# Redesigning a minibinder against DNA polymerase III subunit delta

The target is DNA polymerase III subunit delta from Bacillales, possibly a single domain of it.

Target sequence: MEKLTLEVAEKIVKGAQAEAQKLSVQMVISVVDEGGHLIATHRMDDAWLASIDIAQNKAWTSVALKMPTSNLEEATVPKAELFGLNTTNQGKLVVFGGGIPLERNGRVIGAIGVSGSTVPHDVQVAEAGVKAFEKNITRNGITNKEPRRVHVLALFN

Starting binder: DELSPSAKKILINLLEQIEKDLKEGENVDQYLDVARNIARILLARRKDPNSEAAKVLRRILDAIDSGNFTAEVAAEYAEGIRGV

The predicted pose of the binder on its target:
Amino acid sequence: MEKLTLEVAEKIVKGAQAEAQKLSVQMVISVVDEGGHLIATHRMDDAWLASIDIAQNKAWTSVALKMPTSNLEEATVPKAELFGLNTTNQGKLVVFGGGIPLERNGRVIGAIGVSGSTVPHDVQVAEAGVKAFEKNITRNGITNKEPRRVHVLALFN
Amino acid sequence: DELSPSAKKILINLLEQIEKDLKEGENVDQYLDVARNIARILLARRKDPNSEAAKVLRRILDAIDSGNFTAEVAAEYAEGIRGV
């Protein structure tokens, strides 16, 4: 399995940061590898201190569960079967949007996590990072078909 | 007393990640911790402790706690969750 490199992670962060700048929001943007180990985390100036930990944990959660963290919201509301999941694993599981897995050749090889604004902004910035990732693997690979994120979402339907 | 589709999907995906990582010789301890916590929460919320869902969840917990959680066991229990 091809590993997510620092060079690619830096391009992912740059793509996400550019989107955050367009939205005029200050984000922490984190990228982890397939084992959930941190590769890069960038805090834009004045991004919330709490977002440092949250962005990393969103990325970790997304790799651990092979799904966007937004997919956990429905199962973890009050009275849903996994309400309280976010209190386990020493609070590492983030159950709201902003974490998205990064896929290559049908495998999750890492994830991006973004925190610093509203959940929709966090997701939008994370999606821009995914697009930057996909441009890098498409240019270096043979395929330029649909983003692998679409396939991950279909698996999680 | 069936597991919801979303709860099944989350646990199945995690078990399949564990299976894949075990086949590749990767460390799965953090994923096993997450799986244990999911299974405990789901089990605690069963209305019938003898339901098929409760039985599969208990077997998952026993396998994790025994330290003998192999790729074959992960695949077996992912299939077991699909059936409940």

Nobody measured binding here; all structures and effects come from a structure prediction model.

## The two binding helices

K20F/Q30V was predicted to stabilize the complex and became the working design. On the binder's first helix, K20 had put a positive charge beside target R107, whereas F20 packed against target R107 and R149. On the second helix, V30 only grazed target W60, which Q30 had rested on. Relief of charge repulsion may have helped, though neither edit was tested alone.

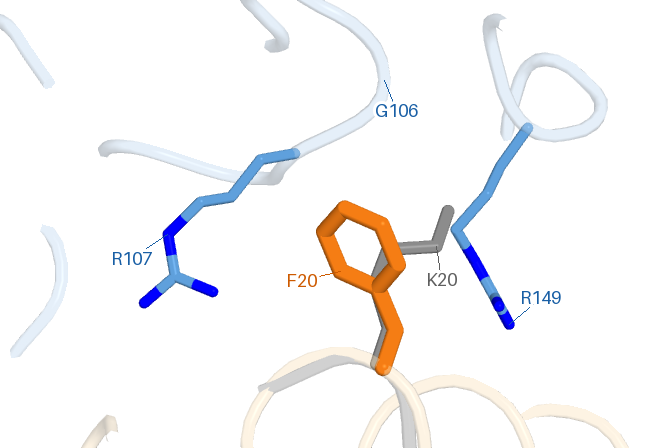
K20F near target R107 and R149, with the old side chain gray, the new one orange and target residues blue. Throughout, dashed lines are the polar contacts of just the one model drawn; the text follows the consensus of the predictions, so the two can differ.

The model suggested that V34A/I38L severely hindered recognition, so it was dropped. In the second helix, V34 had covered target L65, and I38 target L82 and L85. No reliable pose emerged, perhaps because shrinking one side chain and reshaping its neighbor spoiled the hydrophobic fit.

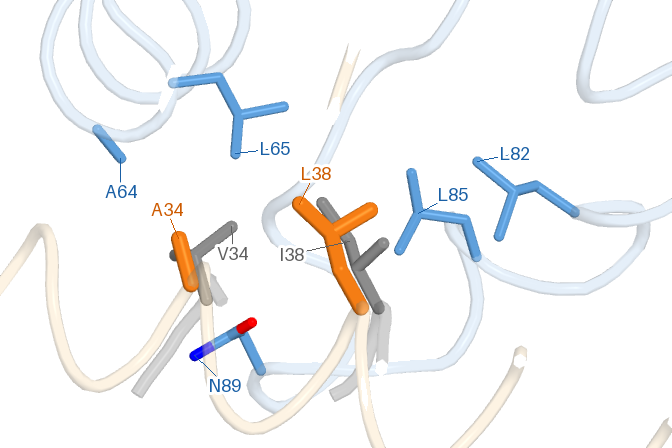
V34A and I38L with target L65, L82 and L85.

With L3A/Q17M/Y31F in the sequence, predicted affinity was about the same, and the working design stayed. A3, like L3, hardly reached target E81, and M17 lay on target K66 as glutamine had. F31 lost the hydrogen bond to the backbone of target E34 but kept its packing on V63, A64 and K66, suggesting that the hydroxyl was dispensable.

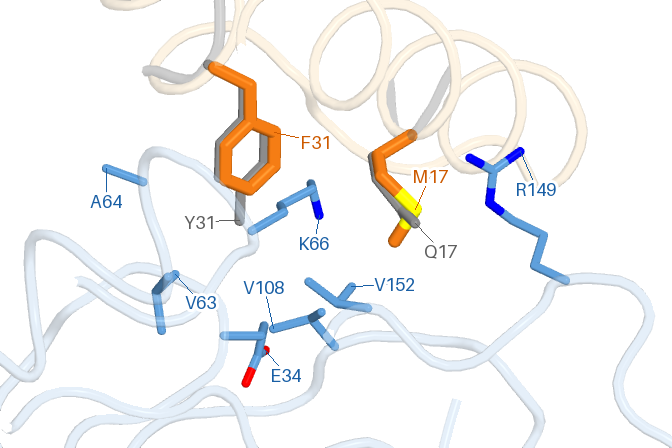
Y31F and Q17M with target E34, V63, A64 and K66.

For Q17F/I41V, modelled binding deteriorated, and the pair was discarded. F17 reached beyond target K66 to V108 and V152, while the smaller V41 still met target L82 and L85. Binder R45 lost a hydrogen bond to the backbone of target E81. Extra contacts did not guarantee a better prediction.

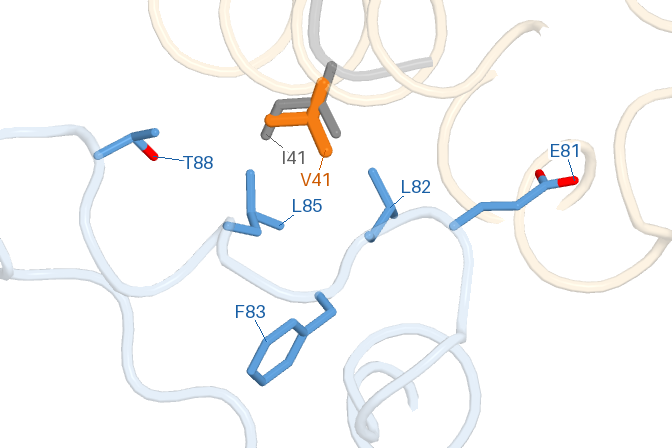
I41V beside target L82 and L85.

E16Q/D33N/I38T was predicted to destabilize the complex and was rejected. Binder positions 16 and 33 had little or no target contact before or after. T38 kept target L82 but lost L85, and salt bridges to target K66 and R107 disappeared elsewhere. A small polar residue probably suited the leucine patch poorly.

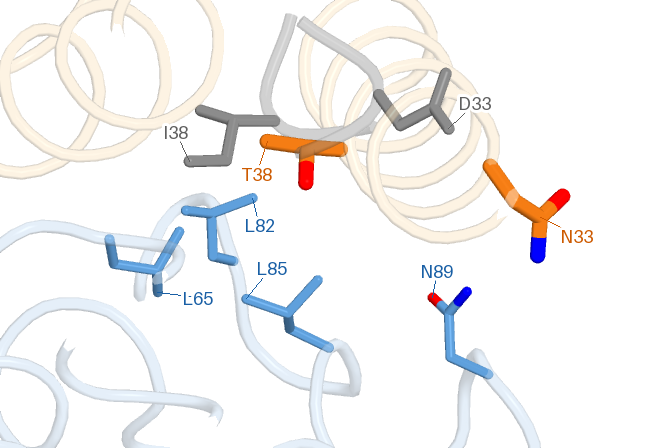
I38T and D33N with target L82, L85 and N89.

According to the model, E16M/F20Y hindered recognition, so it was set aside. Position 16 still had no stable contact. Y20 traded packing on target R107 and R149 for a hydrogen bond to R107, while binder D21 and E26 lost their salt bridges to target K66 and R107. The new bond may not have repaid those losses.

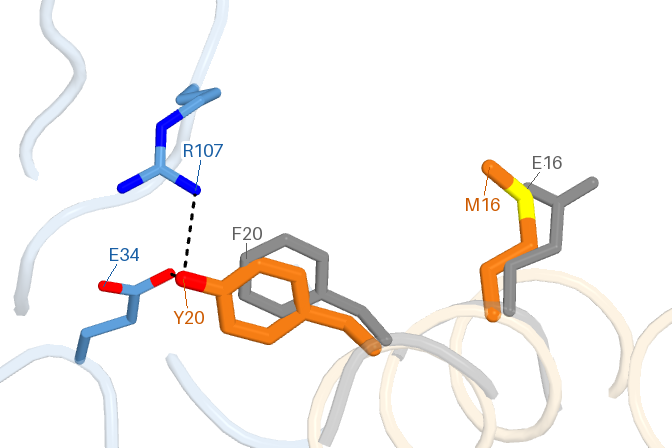
F20Y and E16M with target E34 and R107.

Once I38W/I41Y was introduced, expected affinity was far lower, and the pair was dropped. Both isoleucines had packed against target L82 and L85, and the model could no longer place the binder with confidence. Two large rings were probably more than that patch could accommodate.

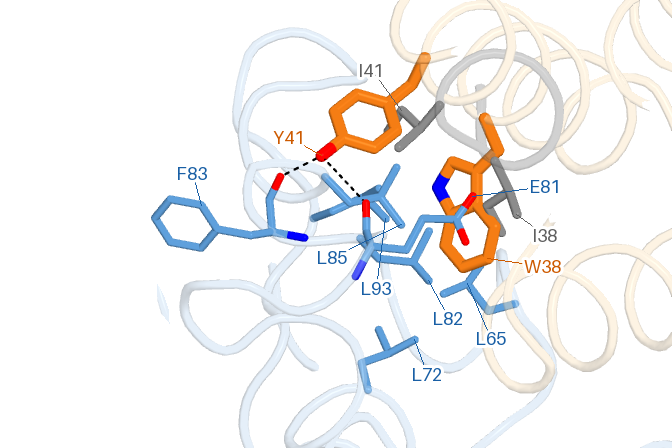
I38W and I41Y around target L82, F83 and L85.

## The rim around target K66 and W60

With Q17N, predicted binding improved, and this became the working design. Asparagine packed against target K66 just as glutamine had. The edit was isolated, so the gain belonged to it, but the contacts did not reveal why the shorter amide fared better.

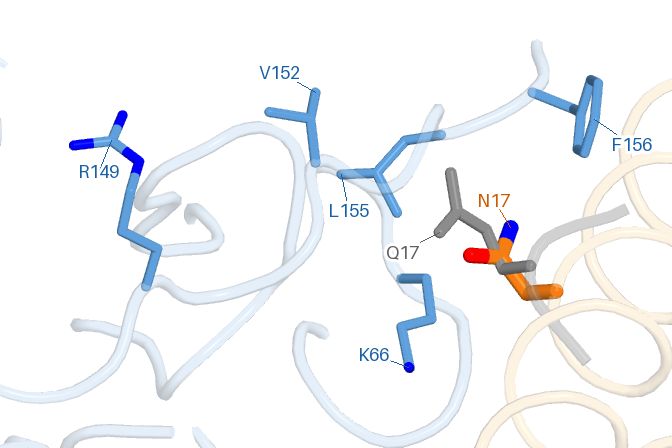
Q17N beside target K66, R149 and V152.

V30E destabilized the modelled complex and was not kept. E30 preserved valine's packing on target W60 and added a salt bridge to target K92. Elsewhere, binder S6 lost target E74 and A75, and binder N13 lost target M67. A shift of the first helix may have outweighed the new charge pair in this background.

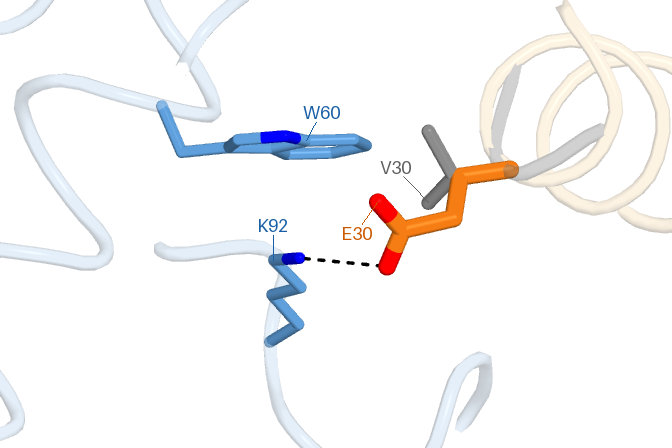
V30E with target W60 and K92.

The model indicated that A7S/E26R/Y31F enhanced recognition, and all three edits entered the working design. S7 hydrogen-bonded to target E81, which alanine had only brushed. F31 again gave up the bond to target E34, packing on V63, A64 and K66. In the binder's loop, R26 replaced a salt bridge to target R107 with a like-charge approach, so the contacts only partly explained the gain.

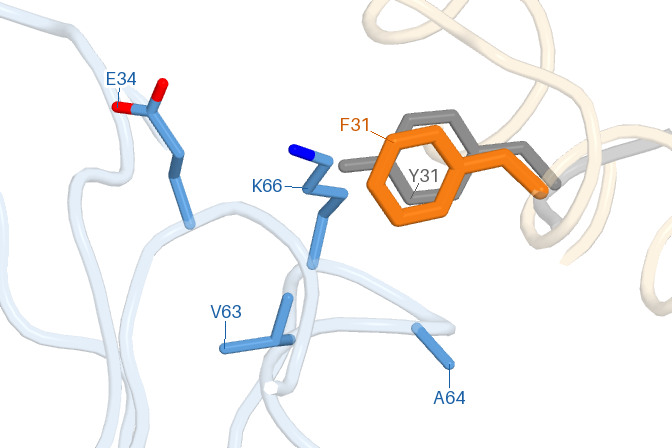
Y31F with target E34, V63, A64 and K66.

## The first helix and target M67

With K9R/N13Y/L42V in place, predicted affinity was lower, and the set was rejected. R9 exchanged packing on target F156 for contact with L155, including a backbone hydrogen bond. Y13 reached target V152 and L155 but lost asparagine's bond to the backbone of target L65. V42 largely withdrew from target E81 and L82. Binder I10 also lost target M67 and L72, so the new peripheral contacts may have cost more central ones.

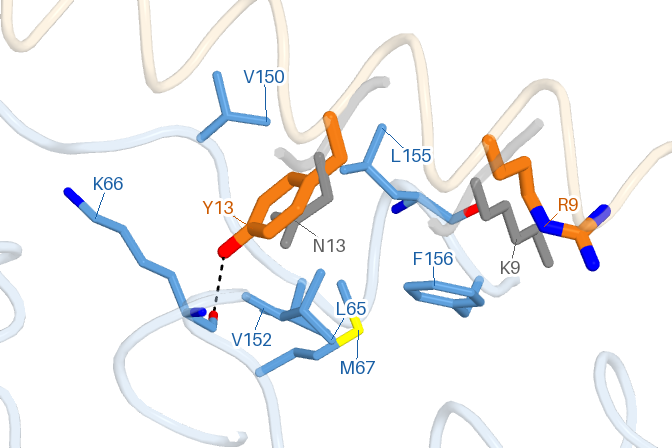
N13Y and K9R with target K66, M67, V152 and L155.

For I10L/F20W/R46Q, computed binding deteriorated sharply, and none of the edits was kept. L10 held target M67 but lost L72, and W20 packed on target R107 as phenylalanine had. Q46, in the loop after the second helix, gave up the salt bridge to target E81. Both losses were plausible causes.

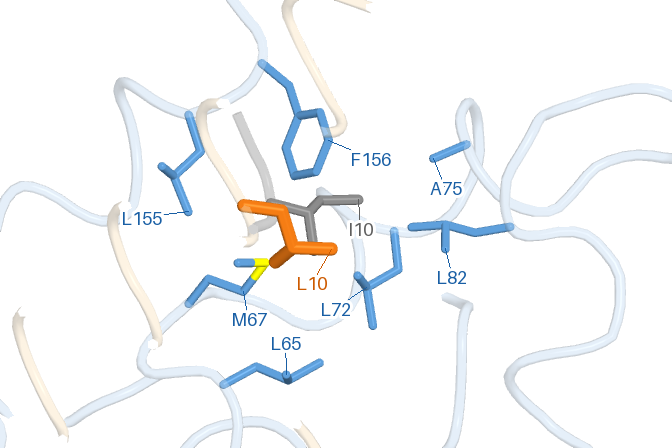
I10L among target L65, M67, L72 and L82.

I10V/N17L/R26E was predicted to destabilize the complex greatly and was discarded. I10 had contacted target M67 and L72, N17 target K66, and R26 target R107. With no dependable pose, the cause remained open. Glutamate had been tolerated at 26 earlier, which cast more suspicion on the smaller V10 or the nonpolar L17.

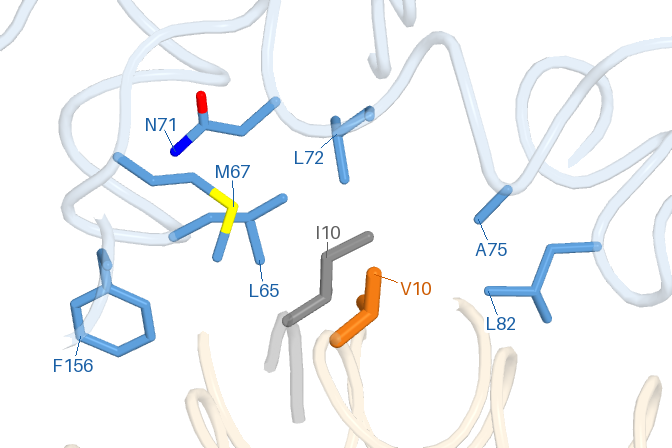
I10V near target M67, L72 and L82.

## The charged edges and the leucine patch

In the model, F20D/E24D/I41M enhanced recognition, making it the working design. D20 kept the packing on target R107 and added a salt bridge, while D24 retained glutamate's bridge to the same arginine but not its packing. M41 covered target G84 as well as L82 and L85. Better charge matching and methionine's longer reach could each have contributed.

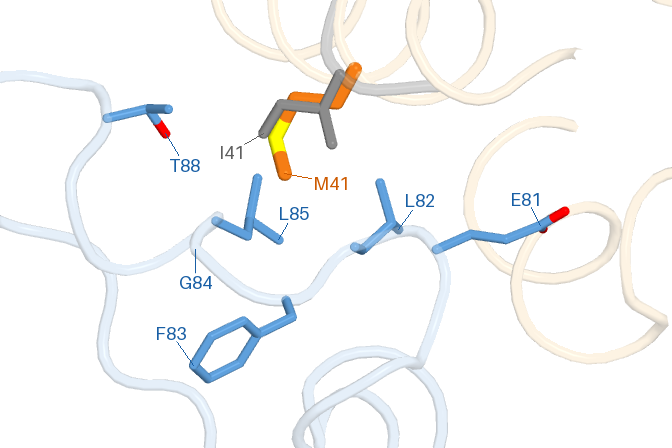
I41M against target L82, G84 and L85.

Once L14A/V30E was added, predicted affinity was higher, and both edits were carried forward. A14 made only faint contact with target L65, where leucine had packed, but binder I10 and N13 now reached that residue. E30 again lay on target W60 and paired with K92. Since V30E alone had lost ground earlier, either L14A or the intervening edits probably accounted for the difference, perhaps by letting the first helix settle closer.

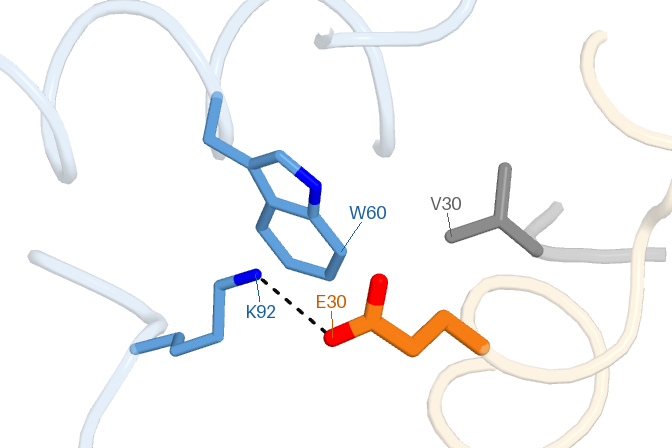
V30E beside target W60 and K92.

With S7A, modelled binding was essentially unchanged, so the working design kept serine. Alanine packed against target E81 in place of the hydrogen bond, suggesting that this bond added little here.

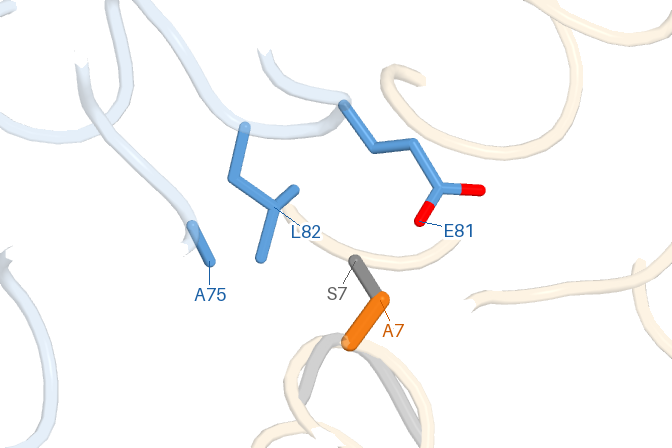
S7A with target A75, E81 and L82.

## The third helix

D62S left the predicted complex about as stable as before and was not adopted. Neither side chain at this third-helix position made lasting contact with the target, consistent with the lack of effect.

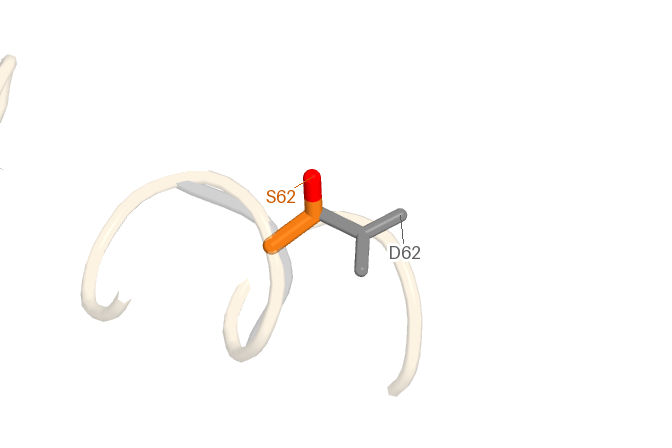
D62S, with no target residue close enough to draw.

## What this target wants from a binder

The best design was the one reached with L14A/V30E. It carried A7S/L14A/Q17N/K20D/E24D/E26R/Q30E/Y31F/I41M and was predicted to bind far better than the start, with a confidently modelled interface.

Final binder: DELSPSSKKILINALENIEDDLKDGRNVDEFLDVARNIARMLLARRKDPNSEAAKVLRRILDAIDSGNFTAEVAAEYAEGIRGV

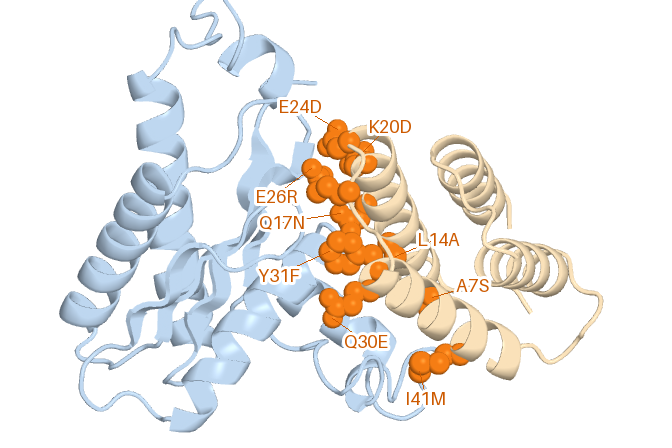
The final complex, with the target pale blue, the binder pale orange and side chains that differ from the start as orange spheres.

The predictions favored a closely fitted hydrophobic center: binder I10 on target L65, M67, L72 and L82, binder V34 and F31 around target W60, and binder I38, M41 and L42 over the L82/L85 patch. Every design that altered I10 or I38 fared worse, although always with other edits present.

Around that center, they favored short amides at binder 13 and 17 near target K66, alanine at 14, and complementary charges: binder D20 and D24 toward target R107, R26 toward target E34, and R46 toward target E81. Binder E30 suited target K92 only in the later background, and position 7 accepted serine or alanine.

The predictions argued against paired aromatics at 38 and 41, threonine at 38, and removing the charge at 46, with the caveat that these came in combined edits. New rings at 13 and 17 added contacts, yet those designs lost ground, so the predictions favored preserving the central fit over reaching more of the target.